Biochemist: The target is a DinB family protein from Flavobacteriales.

Target sequence: MVRSTEGERMYGLFEDLYAGTPWLGVNIMSNLRTITASKAAARPLENCNTIWEIVHHMIRWRENVLKRVQDNVLETPQHNYIQEVVDTSLEAWQATLEELKNNQSDWKSFLESVTEQDLHKMYEPNRQDYYKHIHGILQHDAYHLGQIILLLKFV

Starting minibinder: HHHDDDDEENEELFEEFFEEMAEAFKPLHEVKDDEEADKNARRIAEKYGIDPEDLLDFLDEVRKSSPSEAYDLFQDFMLEMREEFQ

The predicted pose of the binder on its target:
């Protein structure tokens, strides 16, 4: 099957937002790989998630949505993938960022081969097509990157 | 052995080093092959008692890398250097 032109454009957007030069002028890895584990774990705003909790949430939704668009039906998460970080060492922070890197590689592989037919498939539990899921997870990354950058001003 | 105060003090010193490295060379994908970057590397190495060739070699690797690779290299380098603070 021939790679979709829309798949190619989304691939570029995913890579730009991850570690490239997206239109919005900031990217995920430049903001995450240059902070300490202590800053990622800090809770400067009492009623807000930490940067590390947000990153876990992003990774788990990226994993969920990738499985959906690879023809799997999944249970709805009960706590929206928000969980307290217990091990706050540099090694644990690096491991979290390695999870994100591995997930990005999986998304890259999927988008390199996605077809126009794939984009029109329906995820039946929520009755949204694969295109909406893929574009949705890109929007989700940008939304949370904004929260991360805001929190960085307080740590 | 008591350890909590010494370990925490060493970790705080390492975190200062981490932050100073990040600030001096961000954005990592734009580190230039120029005297300013090398001068900053030597200044930081002297401040923390580190062999400046280790930092200069790191900068050379960053200059050869893609943007994604540069941030991975930074993390790997900082983890290696953490051993020097133990």
């Amino acid at each position: 099957m021939v790679r979709s032109t829309e798949g190619e454009r989304m691939y570029g957007l995913f890579e730009d937002l991850y570690a490239g030069t997206p239109w919005l002028g900031v990217n995920i890895m430049s903001n995450l790989r240059t902070i300490t584990a202590s800053k990622a774990a800090a809770r400067p705003l009492e009623n807000c998630n930490t940067i590390w909790e947000i990153v876990h949430h992003m990774i788990r939704w990226r994993e969920n949505v990738l499985k959906r668009v690879q023809d799997n039906v999944l249970e709805t998460p009960q706590h929206n993938y928000i969980q307290e970080v217990v091990d706050t060492s540099l090694e644990a922070w690096q491991a979290t960022l390695e999870e994100l890197k591995n997930n990005q590689s999986d998304w890259k592989s999927f988008l390199e081969s996605v077809t126009e037919q794939d984009l029109h498939k329906m995820y039946e539990p929520n009755r949204q097509d694969y295109y909406k899921h893929i574009h949705g997870i890109l929007q989700h990354d940008a939304y949370h990157l904004g929260q991360i950058i805001l929190l960085l001003k307080f740590v | 052995h008591h350890h909590d105060d010494d370990d925490e003090e060493n970790e705080e010193l390492f975190e200062e080093f981490f932050e100073e490295m990040a600030e001096a060379f961000k954005p990592l994908h734009e580190v230039k092959d120029d005297e300013e970057a090398d001068k900053n590397a030597r200044r930081i190495a002297e401040k923390y008692g580190i062999d400046p060739e280790d930092l200069l070699d790191f900068l050379d690797e960053v200059r050869k890398s893609s943007p994604s690779e540069a941030y991975d290299l930074f993390q790997d380098f900082m983890l290696e250097m953490r051993e020097e603070f133990q």

Structural biologist: All structures and outcomes here are computed, not measured.

Biochemist: What happens with E19D and Q75F in the binder?

Structural biologist: This mutant far outperforms the start in silico and becomes the baseline. Q75, in helix 4, lies against the target's R33 and hydrogen-bonds to its backbone. F75 gives up that bond but reaches the target's L90, W93, Q94 and L97 as well. D19, in helix 1, keeps the salt bridge to the target's K39, so the ring covering a largely hydrophobic patch is the likelier cause.

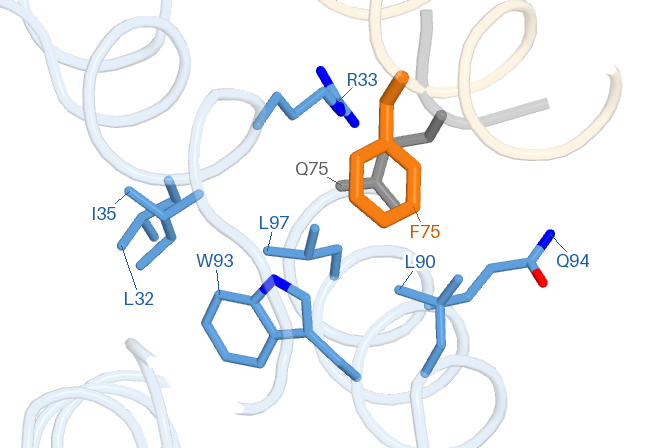
Q75F beside target R33, L90, W93, Q94 and L97, with the old side chain gray, the new one orange and target residues blue. Throughout, dashed lines are the polar contacts of just the one model drawn; some don't hold up in repeat predictions, and the text doesn't count them.

Biochemist: Next, P27T, I50V and P67S?

Structural biologist: The mutant outperforms the baseline in silico, so all three carry forward. In helix 4, P67 only grazes the target's A19, whereas S67 hydrogen-bonds to its backbone, something proline has no donor for. Binder F25 also gains contact with target T34. Positions 27 and 50 make no lasting target contact, though they may still contribute.

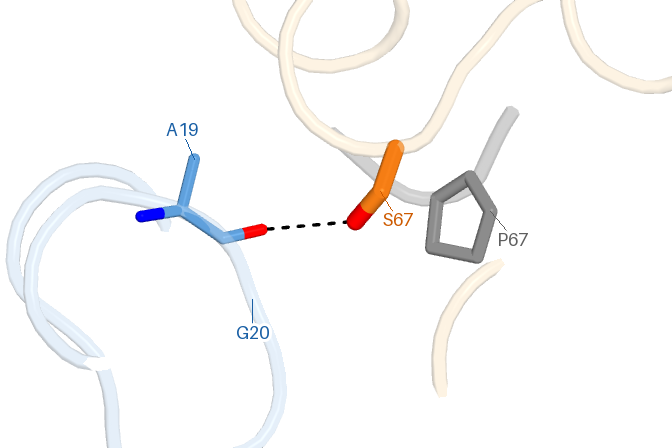
P67S near target A19 and G20.

Biochemist: How about D5E, F58L and R82K?

Structural biologist: It ties in silico, and the baseline stays. Positions 5 and 58 have no stable contact with the target. In helix 4, K82 does what arginine does, resting on target L90 and pairing with E91.

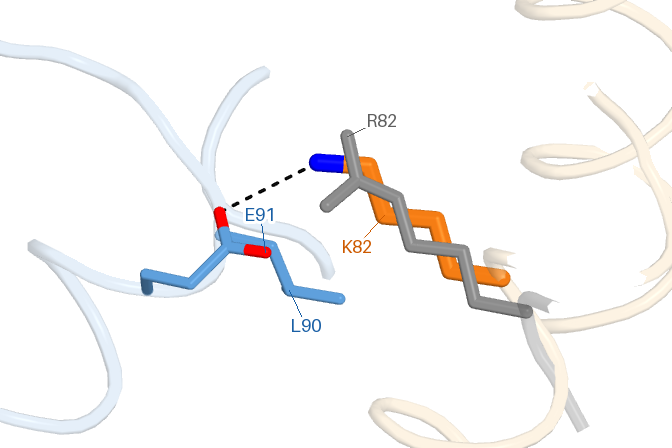
R82K with target L90 and E91.

Biochemist: And F75M, L79D and R82K?

Structural biologist: That mutant underperforms badly in silico, with no reliable binding pose. R82K is tolerated in the previous mutant, so suspicion falls on the others. Methionine lacks F75's flat ring, and aspartate puts a charge where L79 lies against target L90 and Q94.

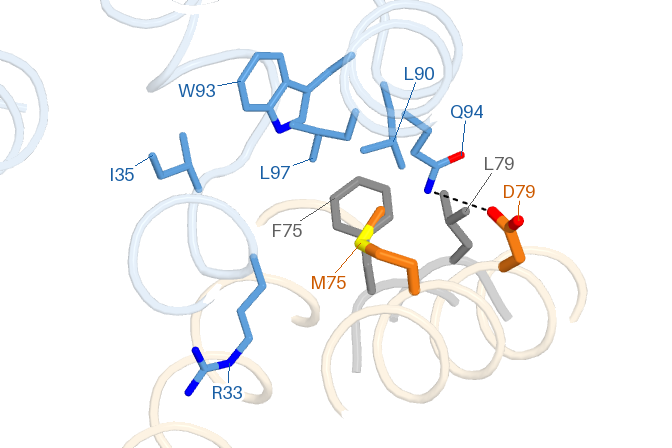
F75M and L79D with target R33, I35, L90, W93, Q94 and L97.

Biochemist: What about K26L, D72F and D76R?

Structural biologist: In silico it underperforms heavily, and its placement is uncertain. In the baseline, binder K26 hydrogen-bonds to the backbone of target S30, and D72 forms salt bridges with target R33 and K101. Hydrophobic replacements can do neither. D76 only brushes target Q94, but arginine there might add repulsion near those positive residues.

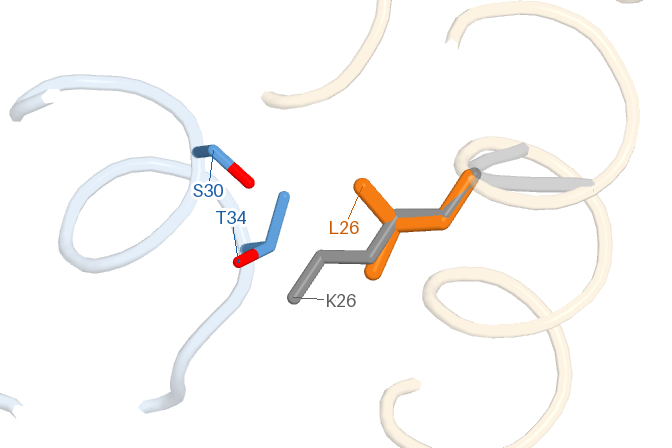
K26L laid onto the baseline's pose, beside target S30 and T34.

Biochemist: Then N40M with S68A?

Structural biologist: The pair underperforms in silico. Position 40, in helix 2, has no persistent target contact, and position 68 just grazes target A19 either way. Binder F25 loses its contact with target T34, but the mutated residues' own contacts don't explain the drop.

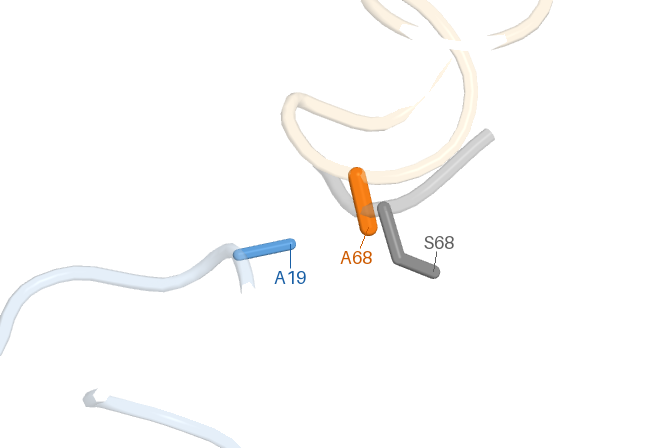
S68A near target A19.

Biochemist: What do D19Q and Y71L do?

Structural biologist: They underperform by a wide margin in silico. Neutral Q19 loses the salt bridge to target K39. In helix 4, Y71 lies across the target's A19, M29, S30 and R33 and hydrogen-bonds to N27; the shorter leucine loses both A19 and N27. Either mutation could be responsible.

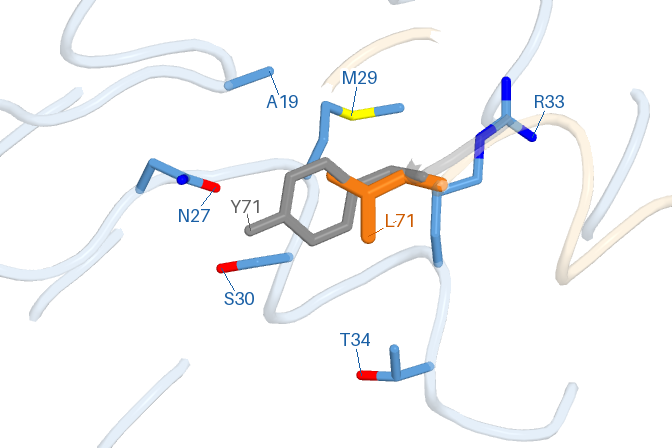
Y71L among target A19, N27, M29, S30, R33 and T34.

Biochemist: How do E15M, A22P and E30K fare?

Structural biologist: This helix 1 mutant strongly underperforms in silico and has no trustworthy pose. Methionine cannot reproduce E15's hydrogen bond to target S38, and lysine reverses the charge of E30, which bonds to target S30. Proline may also kink the helix where A22 meets target T34.

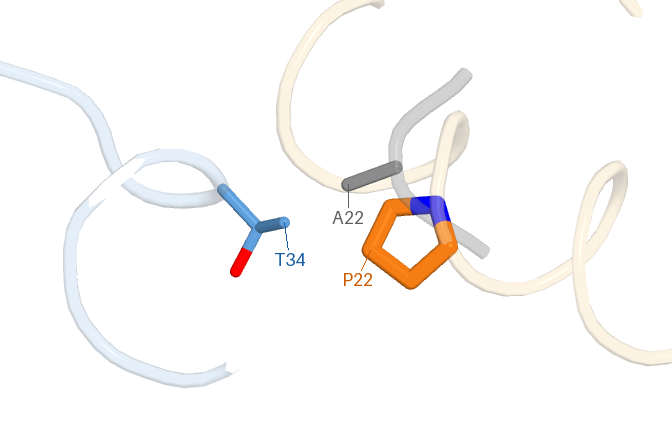
A22P laid onto the baseline's pose, next to target T34.

Biochemist: And F25H with Y71F?

Structural biologist: In silico, the mutant underperforms severely, with no dependable pose. Histidine is more polar than the F25 ring that rests on target T34, and F71 lacks the hydroxyl for bonding to target N27. Their effects can't be separated here.

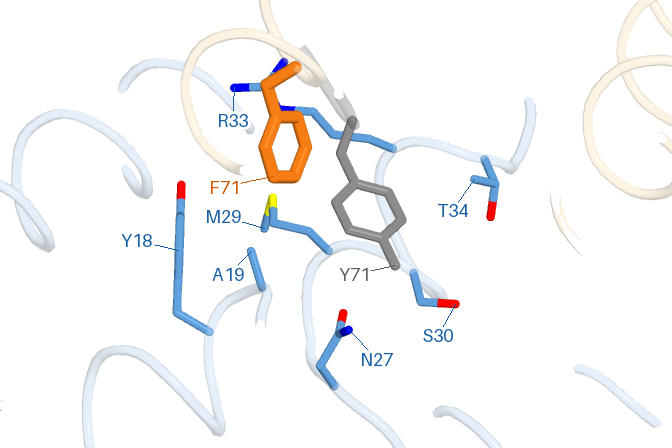
Y71F laid onto the baseline's pose, with target A19, N27, M29, S30, R33 and T34.

Biochemist: What if Y71F comes with F75I?

Structural biologist: That combination greatly underperforms in silico. F71 keeps tyrosine's packing but not its hydrogen bond to target N27. I75 touches only target R33 and Q94, losing L90, W93 and L97, while binder L79 loses Q94. Hydrophobicity alone seems insufficient at 75; reach and shape probably matter too.

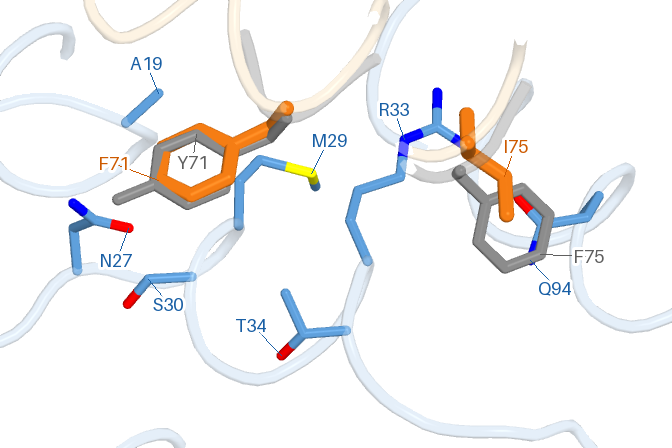
Y71F and F75I with target A19, N27, M29, S30, R33, T34 and Q94.

Biochemist: Now F18W and R82E?

Structural biologist: The mutant matches the baseline in silico and isn't kept. In helix 1, W18 retains phenylalanine's contacts with target T34, I35 and T36, adding L90 and a hydrogen bond to T34's backbone. However, binder F14 loses L90, and E82 forfeits the salt bridge to target E91. Gains and losses may cancel, or both may be minor.

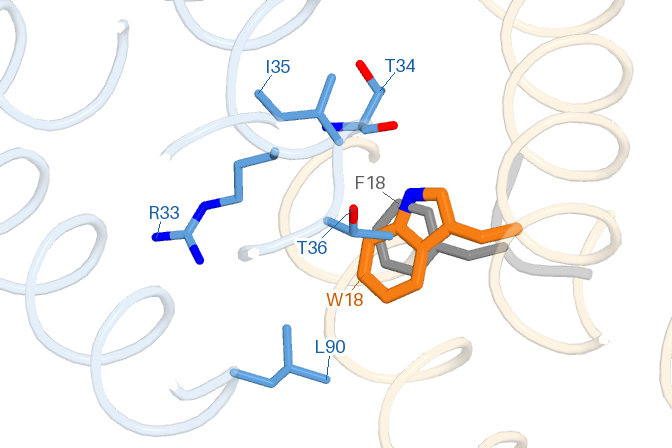
F18W beside target R33, T34, I35, T36 and L90.

Biochemist: What about K26N and F74S?

Structural biologist: Together they underperform sharply in silico, leaving the pose unresolved. K26 and F74 both lie against target T34 in the baseline, from helices 1 and 4. Shorter, polar replacements probably uncover it, and asparagine may not reach the backbone of target S30.

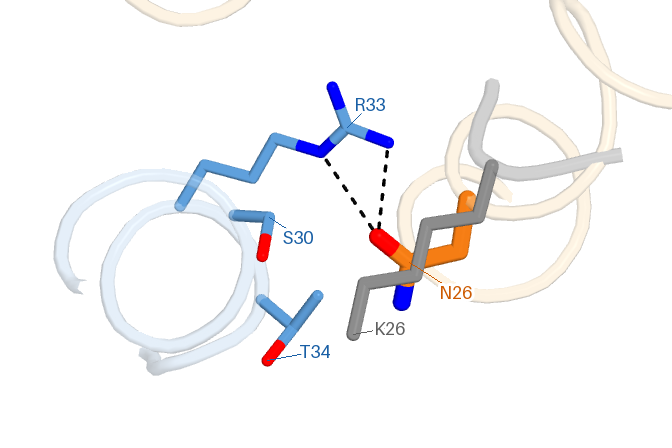
K26N with target S30, R33 and T34.

Biochemist: And S67H, F75S and D76Q?

Structural biologist: The trio underperforms substantially in silico. H67 keeps the backbone bond to target A19 and adds contact with G20, while Q76 loses only a faint touch on target Q94. S75 hydrogen-bonds to target R33 but abandons L90, W93, Q94 and L97, which looks like the main cost.

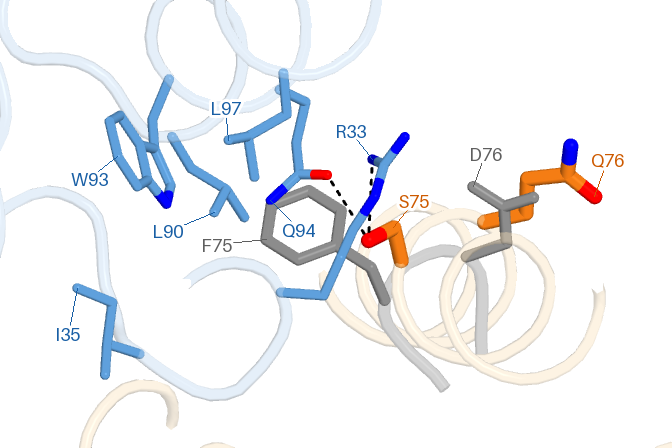
F75S and D76Q with target R33, I35, L90, W93, Q94 and L97.

Biochemist: How about F18M, E30V and F75P?

Structural biologist: No convincing pose emerges from this mutant, which far underperforms in silico. It removes the rings at 18 and 75 and the side chain that bonds to target S30. Proline may additionally distort helix 4.

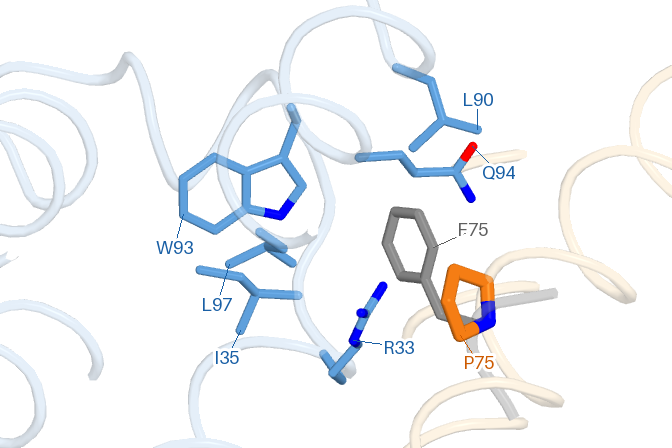
F75P with target R33, I35, L90, W93, Q94 and L97.

Biochemist: And D19E, S67F and Y71L?

Structural biologist: In silico, this one underperforms by a long way. E19 preserves the salt bridge to target K39. F67 trades the backbone bond to target A19 for contact with S30, and L71 again loses target A19 and N27. Weaker anchoring on that target loop is a plausible cause.

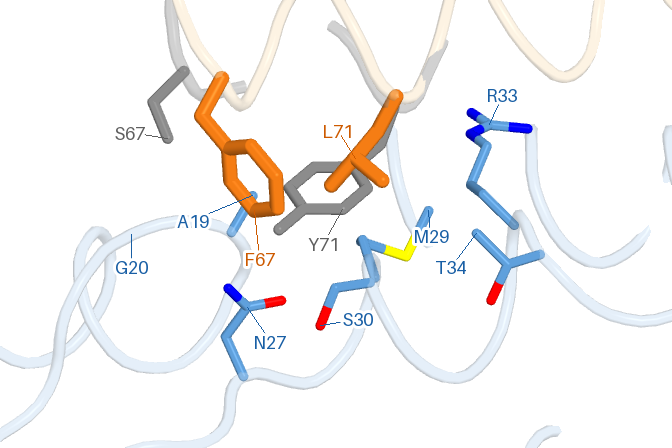
Y71L and S67F among target A19, G20, N27, M29, S30, R33 and T34.

Biochemist: Which design is best overall?

Structural biologist: The baseline carrying E19D, P27T, I50V, P67S and Q75F. It far outperforms the start in silico, with a confidently predicted interface.

Final sequence: HHHDDDDEENEELFEEFFDEMAEAFKTLHEVKDDEEADKNARRIAEKYGVDPEDLLDFLDEVRKSSSSEAYDLFFDFMLEMREEFQ

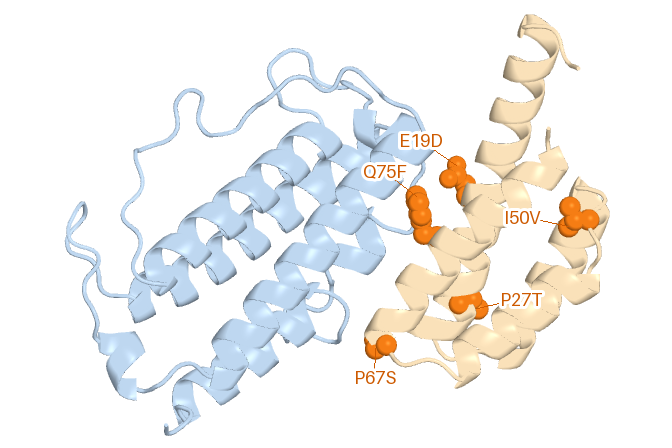
The final complex, with the target pale blue, the binder pale orange and side chains that differ from the start as orange spheres.

Biochemist: So what does this target want from a binder?

Structural biologist: The predictions favor an interface built on helices 1 and 4, although mutations come in groups, so individual roles are inferred. Binder position 75 suits phenylalanine, spanning target R33, L90, W93, Q94 and L97, with leucine beside it at 79. Position 71 suits tyrosine, which both packs and bonds to target N27, and serine at 67 can bond to the backbone of target A19. An aromatic at 18 covers target T34 to T36, with A22, F25, K26 and F74 also gathered around T34.

Around that packing, the predictions favor acids at binder 19 and 72, facing target K39 and the R33 and K101 pair, and glutamates at 15 and 30 for the target's serines. Position 82 looks more forgiving. They argue against shrinking the rings at 71 and 75, putting polar groups into the hydrophobic contacts, removing the acids' charges, and placing proline in the middle of either helix.